# Fitting a minibinder to a DUF7668 domain

The surface we followed was a patch of beta strands on a DUF7668 domain-containing protein from Micrococcales. It mixed aromatic and charged side chains, with an acidic loop and the chain's C-terminus at its edges. An 82-residue minibinder covered it, mainly with its second and fourth helices.

Target sequence: MNVIRPPEGEEEGPIPLAWRPTLTAIVDSLVRRDPVVAQHLQDVERVSDAVRDQCVEALAAYGDIEFVRLPKSSWDSSVCQKWGDYWRCYIDLWTAQEGRSDLVLEVTARVTPNGFRFAVGSAYVP

Starting binder: MSEAERLIREFEEALRRKDLRKANFVLYRLFKLEAKERGITDREEVARVFLEFLDEYEEKYPQFNRMPREKRLEDALEMVFQ

Modelled complex:
Amino acid sequence: MNVIRPPEGEEEGPIPLAWRPTLTAIVDSLVRRDPVVAQHLQDVERVSDAVRDQCVEALAAYGDIEFVRLPKSSWDSSVCQKWGDYWRCYIDLWTAQEGRSDLVLEVTARVTPNGFRFAVGSAYVP
Amino acid sequence: MSEAERLIREFEEALRRKDLRKANFVLYRLFKLEAKERGITDREEVARVFLEFLDEYEEKYPQFNRMPREKRLEDALEMVFQ
Repeated sequence: MNVIRPPEGEEEGPIPLAWRPTLTAIVDSLVRRDPVVAQHLQDVERVSDAVRDQCVEALAAYGDIEFVRLPKSSWDSSVCQKWGDYWRCYIDLWTAQEGRSDLVLEVTARVTPNGFRFAVGSAYVP
Repeated sequence: MSEAERLIREFEEALRRKDLRKANFVLYRLFKLEAKERGITDREEVARVFLEFLDEYEEKYPQFNRMPREKRLEDALEMVFQ
């Protein structure tokens, strides 16, 4: 079985397998409109009201379209990029009506002594 | 082939594939190289030069114009001053 590791240089690559459960939980929390994003995940930094509102507003502003929980097919196109001493994940969001949307969720990943910590950035069309 | 020429080719290939996330990433790496070659280190000057650089690329590649300029500027500054 091949392990997908995060890129080490100024490079882009697939989302590491180890990160996918946490990233899925973040997306699903935003799609559900949870009042506190990913509240019970210890490896996710607390998401401020401002960041949550920006992401929810970006989903709502995309159109009369229903975003869905993140399907496994998102990992075929979602990527991460190395930005100095951390990574930026660009997660393709999916809809009931159109399948894959143009909207991405940007989440950063940083190394900690016990693994990785994730911080929600923003949602936008690149 | 120089690093700049390689990055320009990567940028054009990403645009051809409509891979705008990759195109943005390569553009920031190309600008980082340009800033280094010009020897500019002041944050305000880097920002001004980036916006001029971006104007040139948006004119040459009109399909490359969907992302807000403020976000691109923030990303470029992050890339340069990592």

Every structure and binding outcome here came from a computer prediction, not a measurement. Each round mutated the best binder so far, the template, and was compared with it.

## Round 1: D75Y

Taken alone, the D75Y variant was predicted to bind less tightly than the template. Asp75, on helix 4, had rested against the target's Trp83 and formed a salt bridge with its Arg88. Tyrosine hydrogen-bonded to the target's Glu106 and Tyr124, but that bridge vanished, as did the one from binder Lys71 to Glu106. The new bonds apparently could not replace the charge pairs.

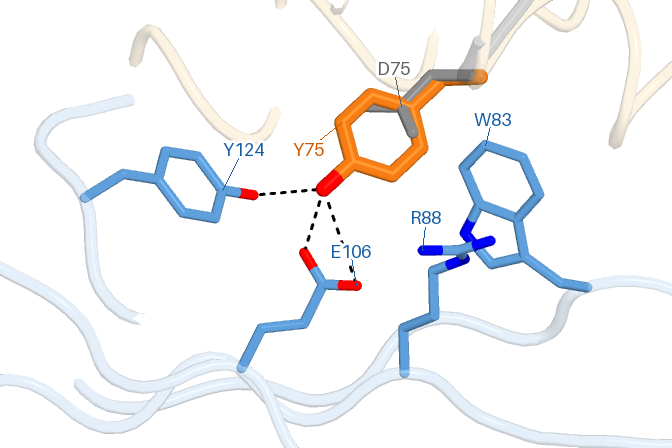
D75Y is shown with Trp83, Arg88, Glu106 and Tyr124, the old side chain in gray, the new in orange and target residues in blue. Each close-up shows one of several predicted models, with close polar atoms joined by dashes; the text follows the consensus of the predictions, so the two can differ.

## Round 2: D75W

The computed outcome for D75W was a large loss. No reliable placement of the binder emerged, so we had no new contacts to read. Tryptophan removed the charge facing the target's Arg88 and may also have been too bulky.

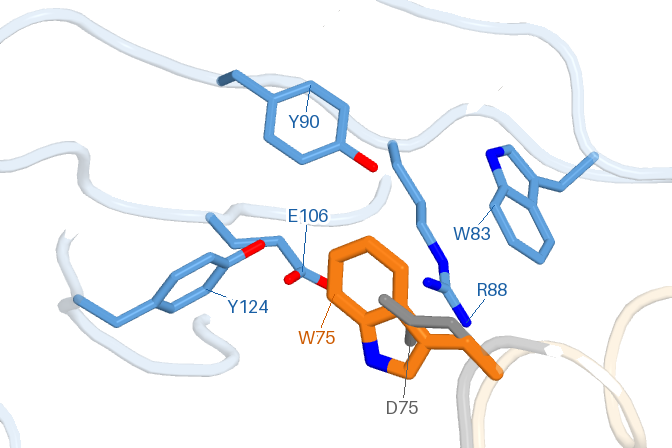
D75W is shown with the target's Trp83, Arg88, Tyr90, Glu106 and Tyr124.

## Round 3: Q82M

The modelled interaction benefited from Q82M. The binder's terminal glutamine had only grazed the target, whereas methionine settled against its Trp83 and Gly84. A flexible, nonpolar side chain probably suited that aromatic ring better than an amide did. Binder Arg21 also gained contact with target Val79, and this variant became the template.

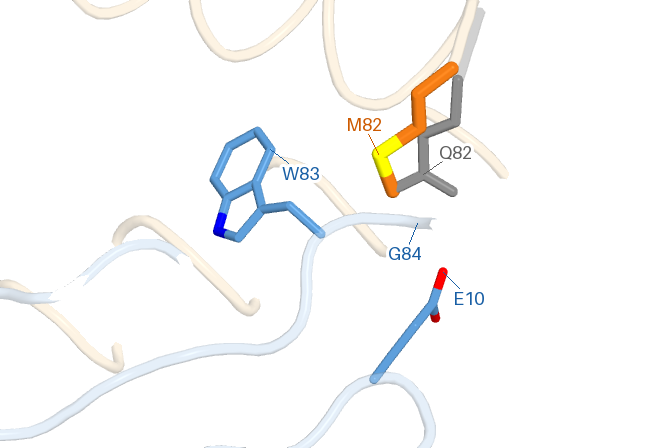
Q82M is shown with the target's Glu10, Trp83 and Gly84.

## Round 4: R66I and D75M

The R66I and D75M variant's predicted grip was far looser. Isoleucine, in a binder loop, gave up Arg66's salt bridge to target Asp102. Methionine touched the target's Trp83 and Arg88 but offered no charge, and binder Lys71 lost its bridge to target Glu106. Losing these pairs likely mattered, though we could not divide the blame.

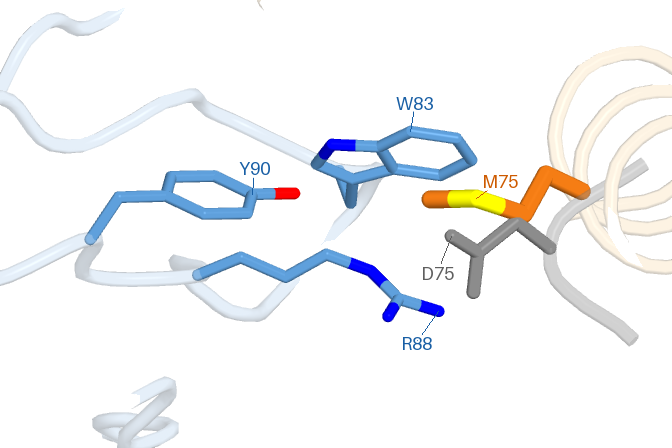
D75M is shown with the target's Trp83, Arg88 and Tyr90.

## Round 5: L20P and F25L

The expected consequence of L20P and F25L was weakened binding. Phe25 had spanned the target's Glu10, Glu11, Gln81 and Trp83, while leucine reached only Gln81 and Tyr90. Pro20 largely surrendered Leu20's contact with target Pro126. Both the missing ring and a proline in helix 2 could have contributed.

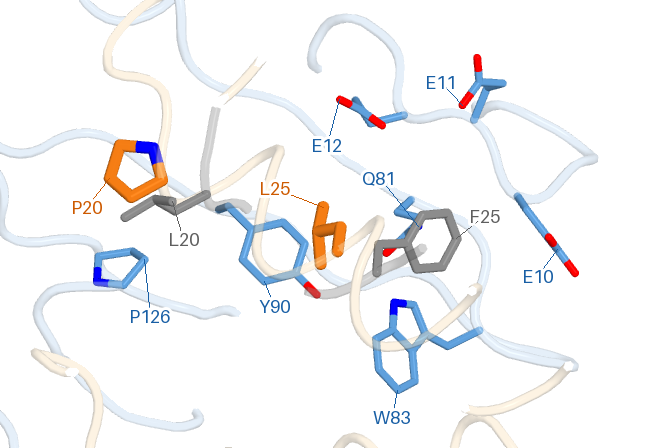
F25L and L20P are shown with target residues including Glu10, Gln81, Trp83, Tyr90 and Pro126.

## Round 6: Y28R and R29H

With Y28R and R29H, predicted binding weakened sharply. On helix 2, arginine still touched target Trp83, but without tyrosine's ring. Histidine stayed against target Glu10, yet lost Arg29's salt bridge and its hydrogen bond to that residue's backbone. A shorter, mostly neutral side chain was plausibly a poorer partner for the acid, though neither mutation was tested alone.

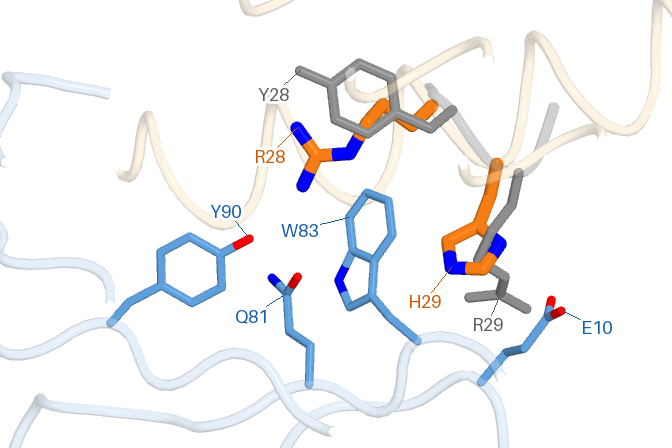
R29H and Y28R are shown with the target's Glu10, Gln81, Trp83 and Tyr90.

## Round 7: K22F and M79L

The K22F and M79L variant was predicted to bind far less tightly than the template. Phe22 lay against target Glu12, as lysine had, and Leu79 against target Trp83, as methionine had. Elsewhere, binder Leu20 left target Pro126, and binder Arg21 lost a backbone hydrogen bond to target Gln81. These shifts did not readily explain so large a drop.

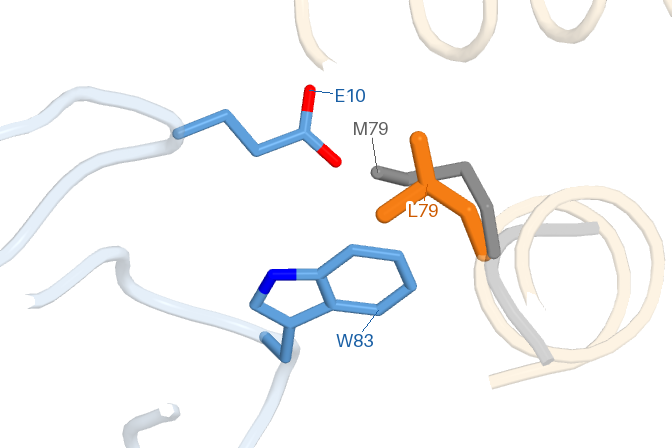
M79L is shown with the target's Glu10 and Trp83.

## Round 8: R66S and M79V

For R66S and M79V, the computed outcome was a loss. Serine traded the salt bridge with target Asp102 for a hydrogen bond to the backbone of target Pro126. Valine still touched target Trp83, while binder Lys32 lost its bridge to target Glu10. The lost charge pairs or valine's shorter reach could have been responsible.

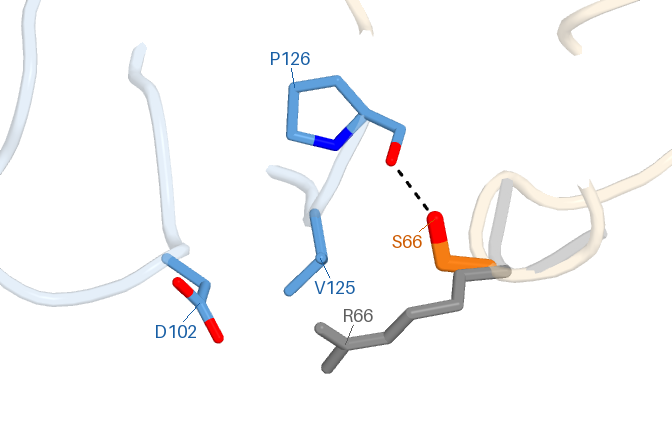
R66S is shown with the target's Asp102, Val125 and Pro126.

## Round 9: F25Y and M67W

The modelled interaction suffered with F25Y and M67W. Tyrosine kept Phe25's contacts and added hydrogen bonds to the backbone of the target's Glu11 and Lys82. Tryptophan kept Met67's contact with target Pro126 but lost Tyr124, and binder Arg21 dropped its hydrogen bond to target Ser77. The larger residues may have unsettled the fit despite the added bonds.

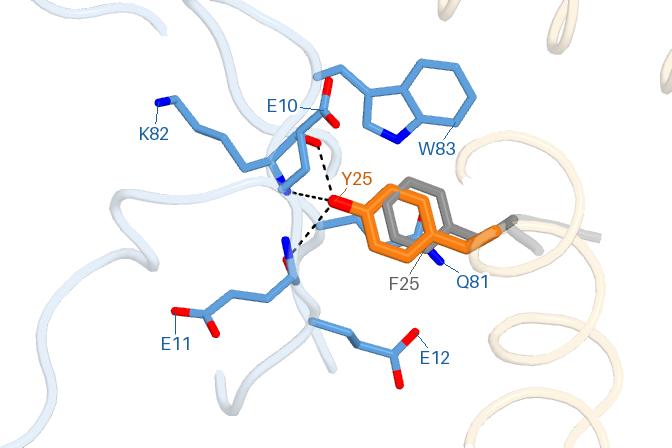
F25Y is shown with the target's Glu10, Glu11, Glu12, Gln81, Lys82 and Trp83.

## Round 10: R29K and K71E

The R29K and K71E variant's predicted grip was much looser. The binder found no dependable position. Arg29 had paired with target Glu10, and Lys71, on helix 4, with target Glu106 while resting on Tyr124. R29K conserved its charge, whereas K71E put an acid where it would probably repel Glu106.

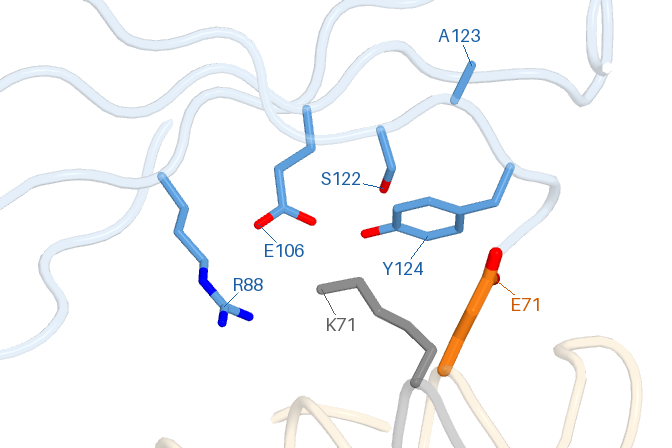
K71E is shown with the target's Arg88, Glu106, Ser122, Ala123 and Tyr124.

## Round 11: E10K and K22F

The expected consequence of E10K and K22F was strengthened binding. The binder's own Glu10, on helix 1, had made no lasting contact, but lysine there formed a salt bridge with target Glu11. Phe22 covered the target's Glu11 and Glu12, where Lys22 had touched only Glu12. Binder Arg6 also paired with target Glu10, as Lys32 let go.

Positive charge plausibly suited this acidic loop, although neither mutation was isolated. Both entered the template.

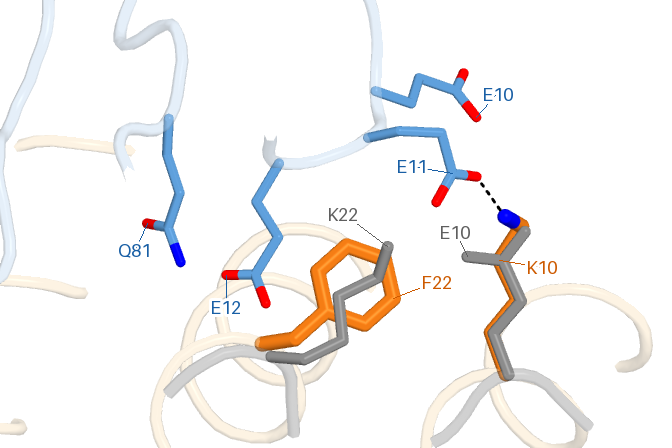
K22F and E10K are shown with the target's Glu10, Glu11, Glu12 and Gln81.

## Round 12: E3N and R29K

With E3N and R29K, predicted binding held about steady. Asparagine removed a helix 1 acid near target Glu10, while Lys29 touched that glutamate without Arg29's salt bridge. The effects may have cancelled, or both been small. We kept the template, now suspecting K71E more strongly for round 10.

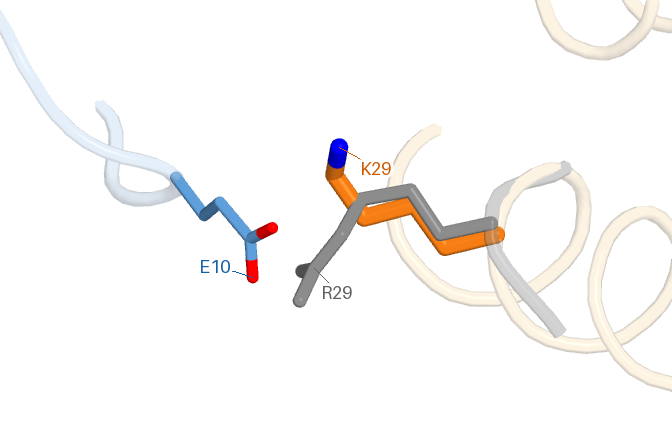
R29K is shown with the target's Glu10.

## Round 13: D19S and M79L

The D19S and M79L variant was expected to bind much less tightly than the template. Serine removed a loop acid near target Glu12, and leucine still touched target Trp83, while binder Arg66 slipped off target Val125. The contacts explained little. But M79L had now figured in two large losses, suggesting that methionine's unbranched shape mattered.

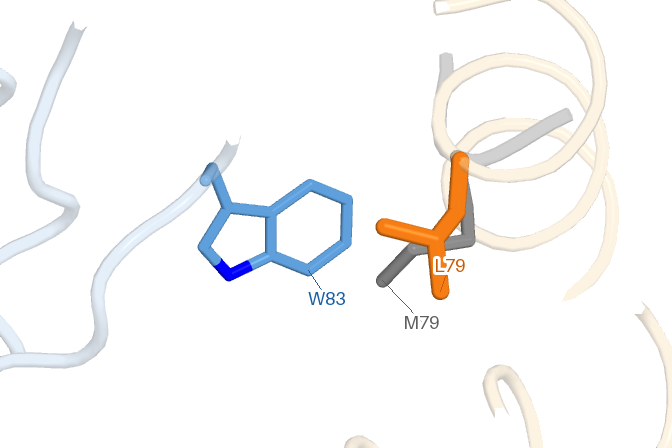
M79L is shown with the target's Trp83.

## Round 14: D19K and L20A

The computed outcome for D19K and L20A was a gain. Lysine replaced the acid near target Glu12, though it scarcely reached that residue. Alanine gave up most of Leu20's contact with target Pro126, so that packing appeared dispensable. Relieved repulsion was a possible explanation, but round 13 had shown that removing Asp19 guaranteed nothing. We carried both mutations forward.

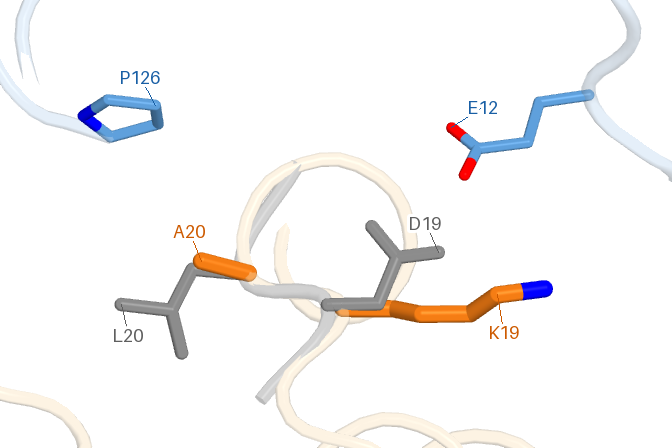
L20A and D19K are shown with the target's Glu12 and Pro126.

## Round 15: F22M and K71E

The modelled interaction suffered badly with F22M and K71E. No credible complex formed. Methionine removed the ring covering the target's Glu11 and Glu12, and glutamate reversed the charge facing its Glu106. Since both K71E variants had ended this way, that reversal was the likelier cause.

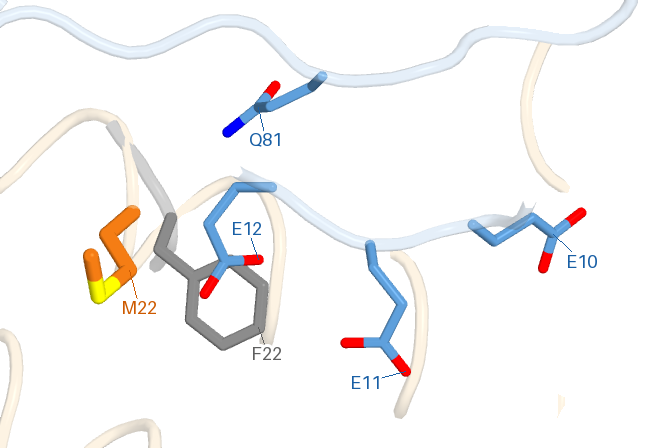
F22M is shown with the target's Glu10, Glu11, Glu12 and Gln81.

## Round 16: Y61H

The Y61H variant's predicted grip was about as tight as before. Neither tyrosine nor histidine at this loop position held any contact with the target, which probably explained the indifference. The template stayed.

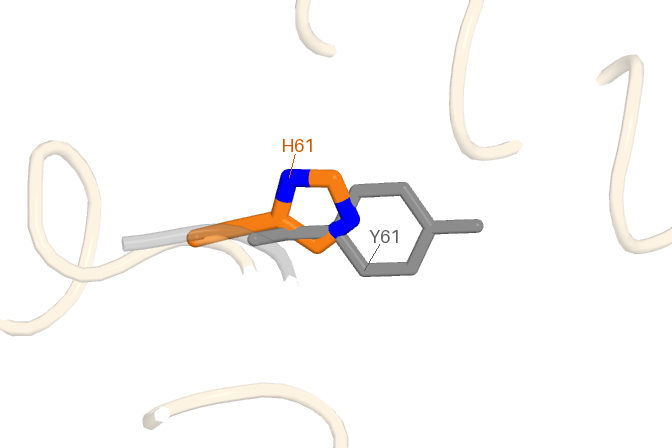
Y61H is shown with no target residue close enough to draw.

## What the target wanted

The best design came from round 14 and carried E10K, D19K, L20A, K22F and Q82M. It was predicted to bind far better than the start, with a confidently modelled interface.

Final binder: MSEAERLIRKFEEALRRKKARFANFVLYRLFKLEAKERGITDREEVARVFLEFLDEYEEKYPQFNRMPREKRLEDALEMVFM

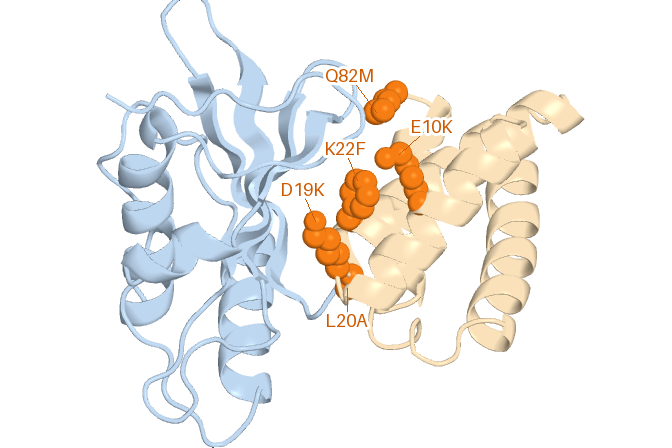
The final complex is shown with the target in pale blue, the binder in pale orange and the mutated side chains as orange spheres.

The predictions favored surrounding the target's Trp83 with aromatic and flexible nonpolar side chains: the binder's Phe25, Tyr28, Met79 and Met82. Along the target's acidic loop, they favored binder Arg6, Lys10 and Arg29, with Phe22 lying across it and Lys19 nearby.

Elsewhere, the favored design matched charges, pairing binder Asp75 with target Arg88, Lys71 with Glu106, and Arg66 with Asp102. Binder Met67 covered target Tyr124 and Pro126. Binder Arg21, which bridged to target Asp92, was never varied.

The predictions argued against an acid at binder position 71, large neutral residues at 75, and branched replacements for Met79, though only the Asp75 lesson rested on single mutations. Extra hydrogen bonds did not rescue variants that disturbed the existing fit.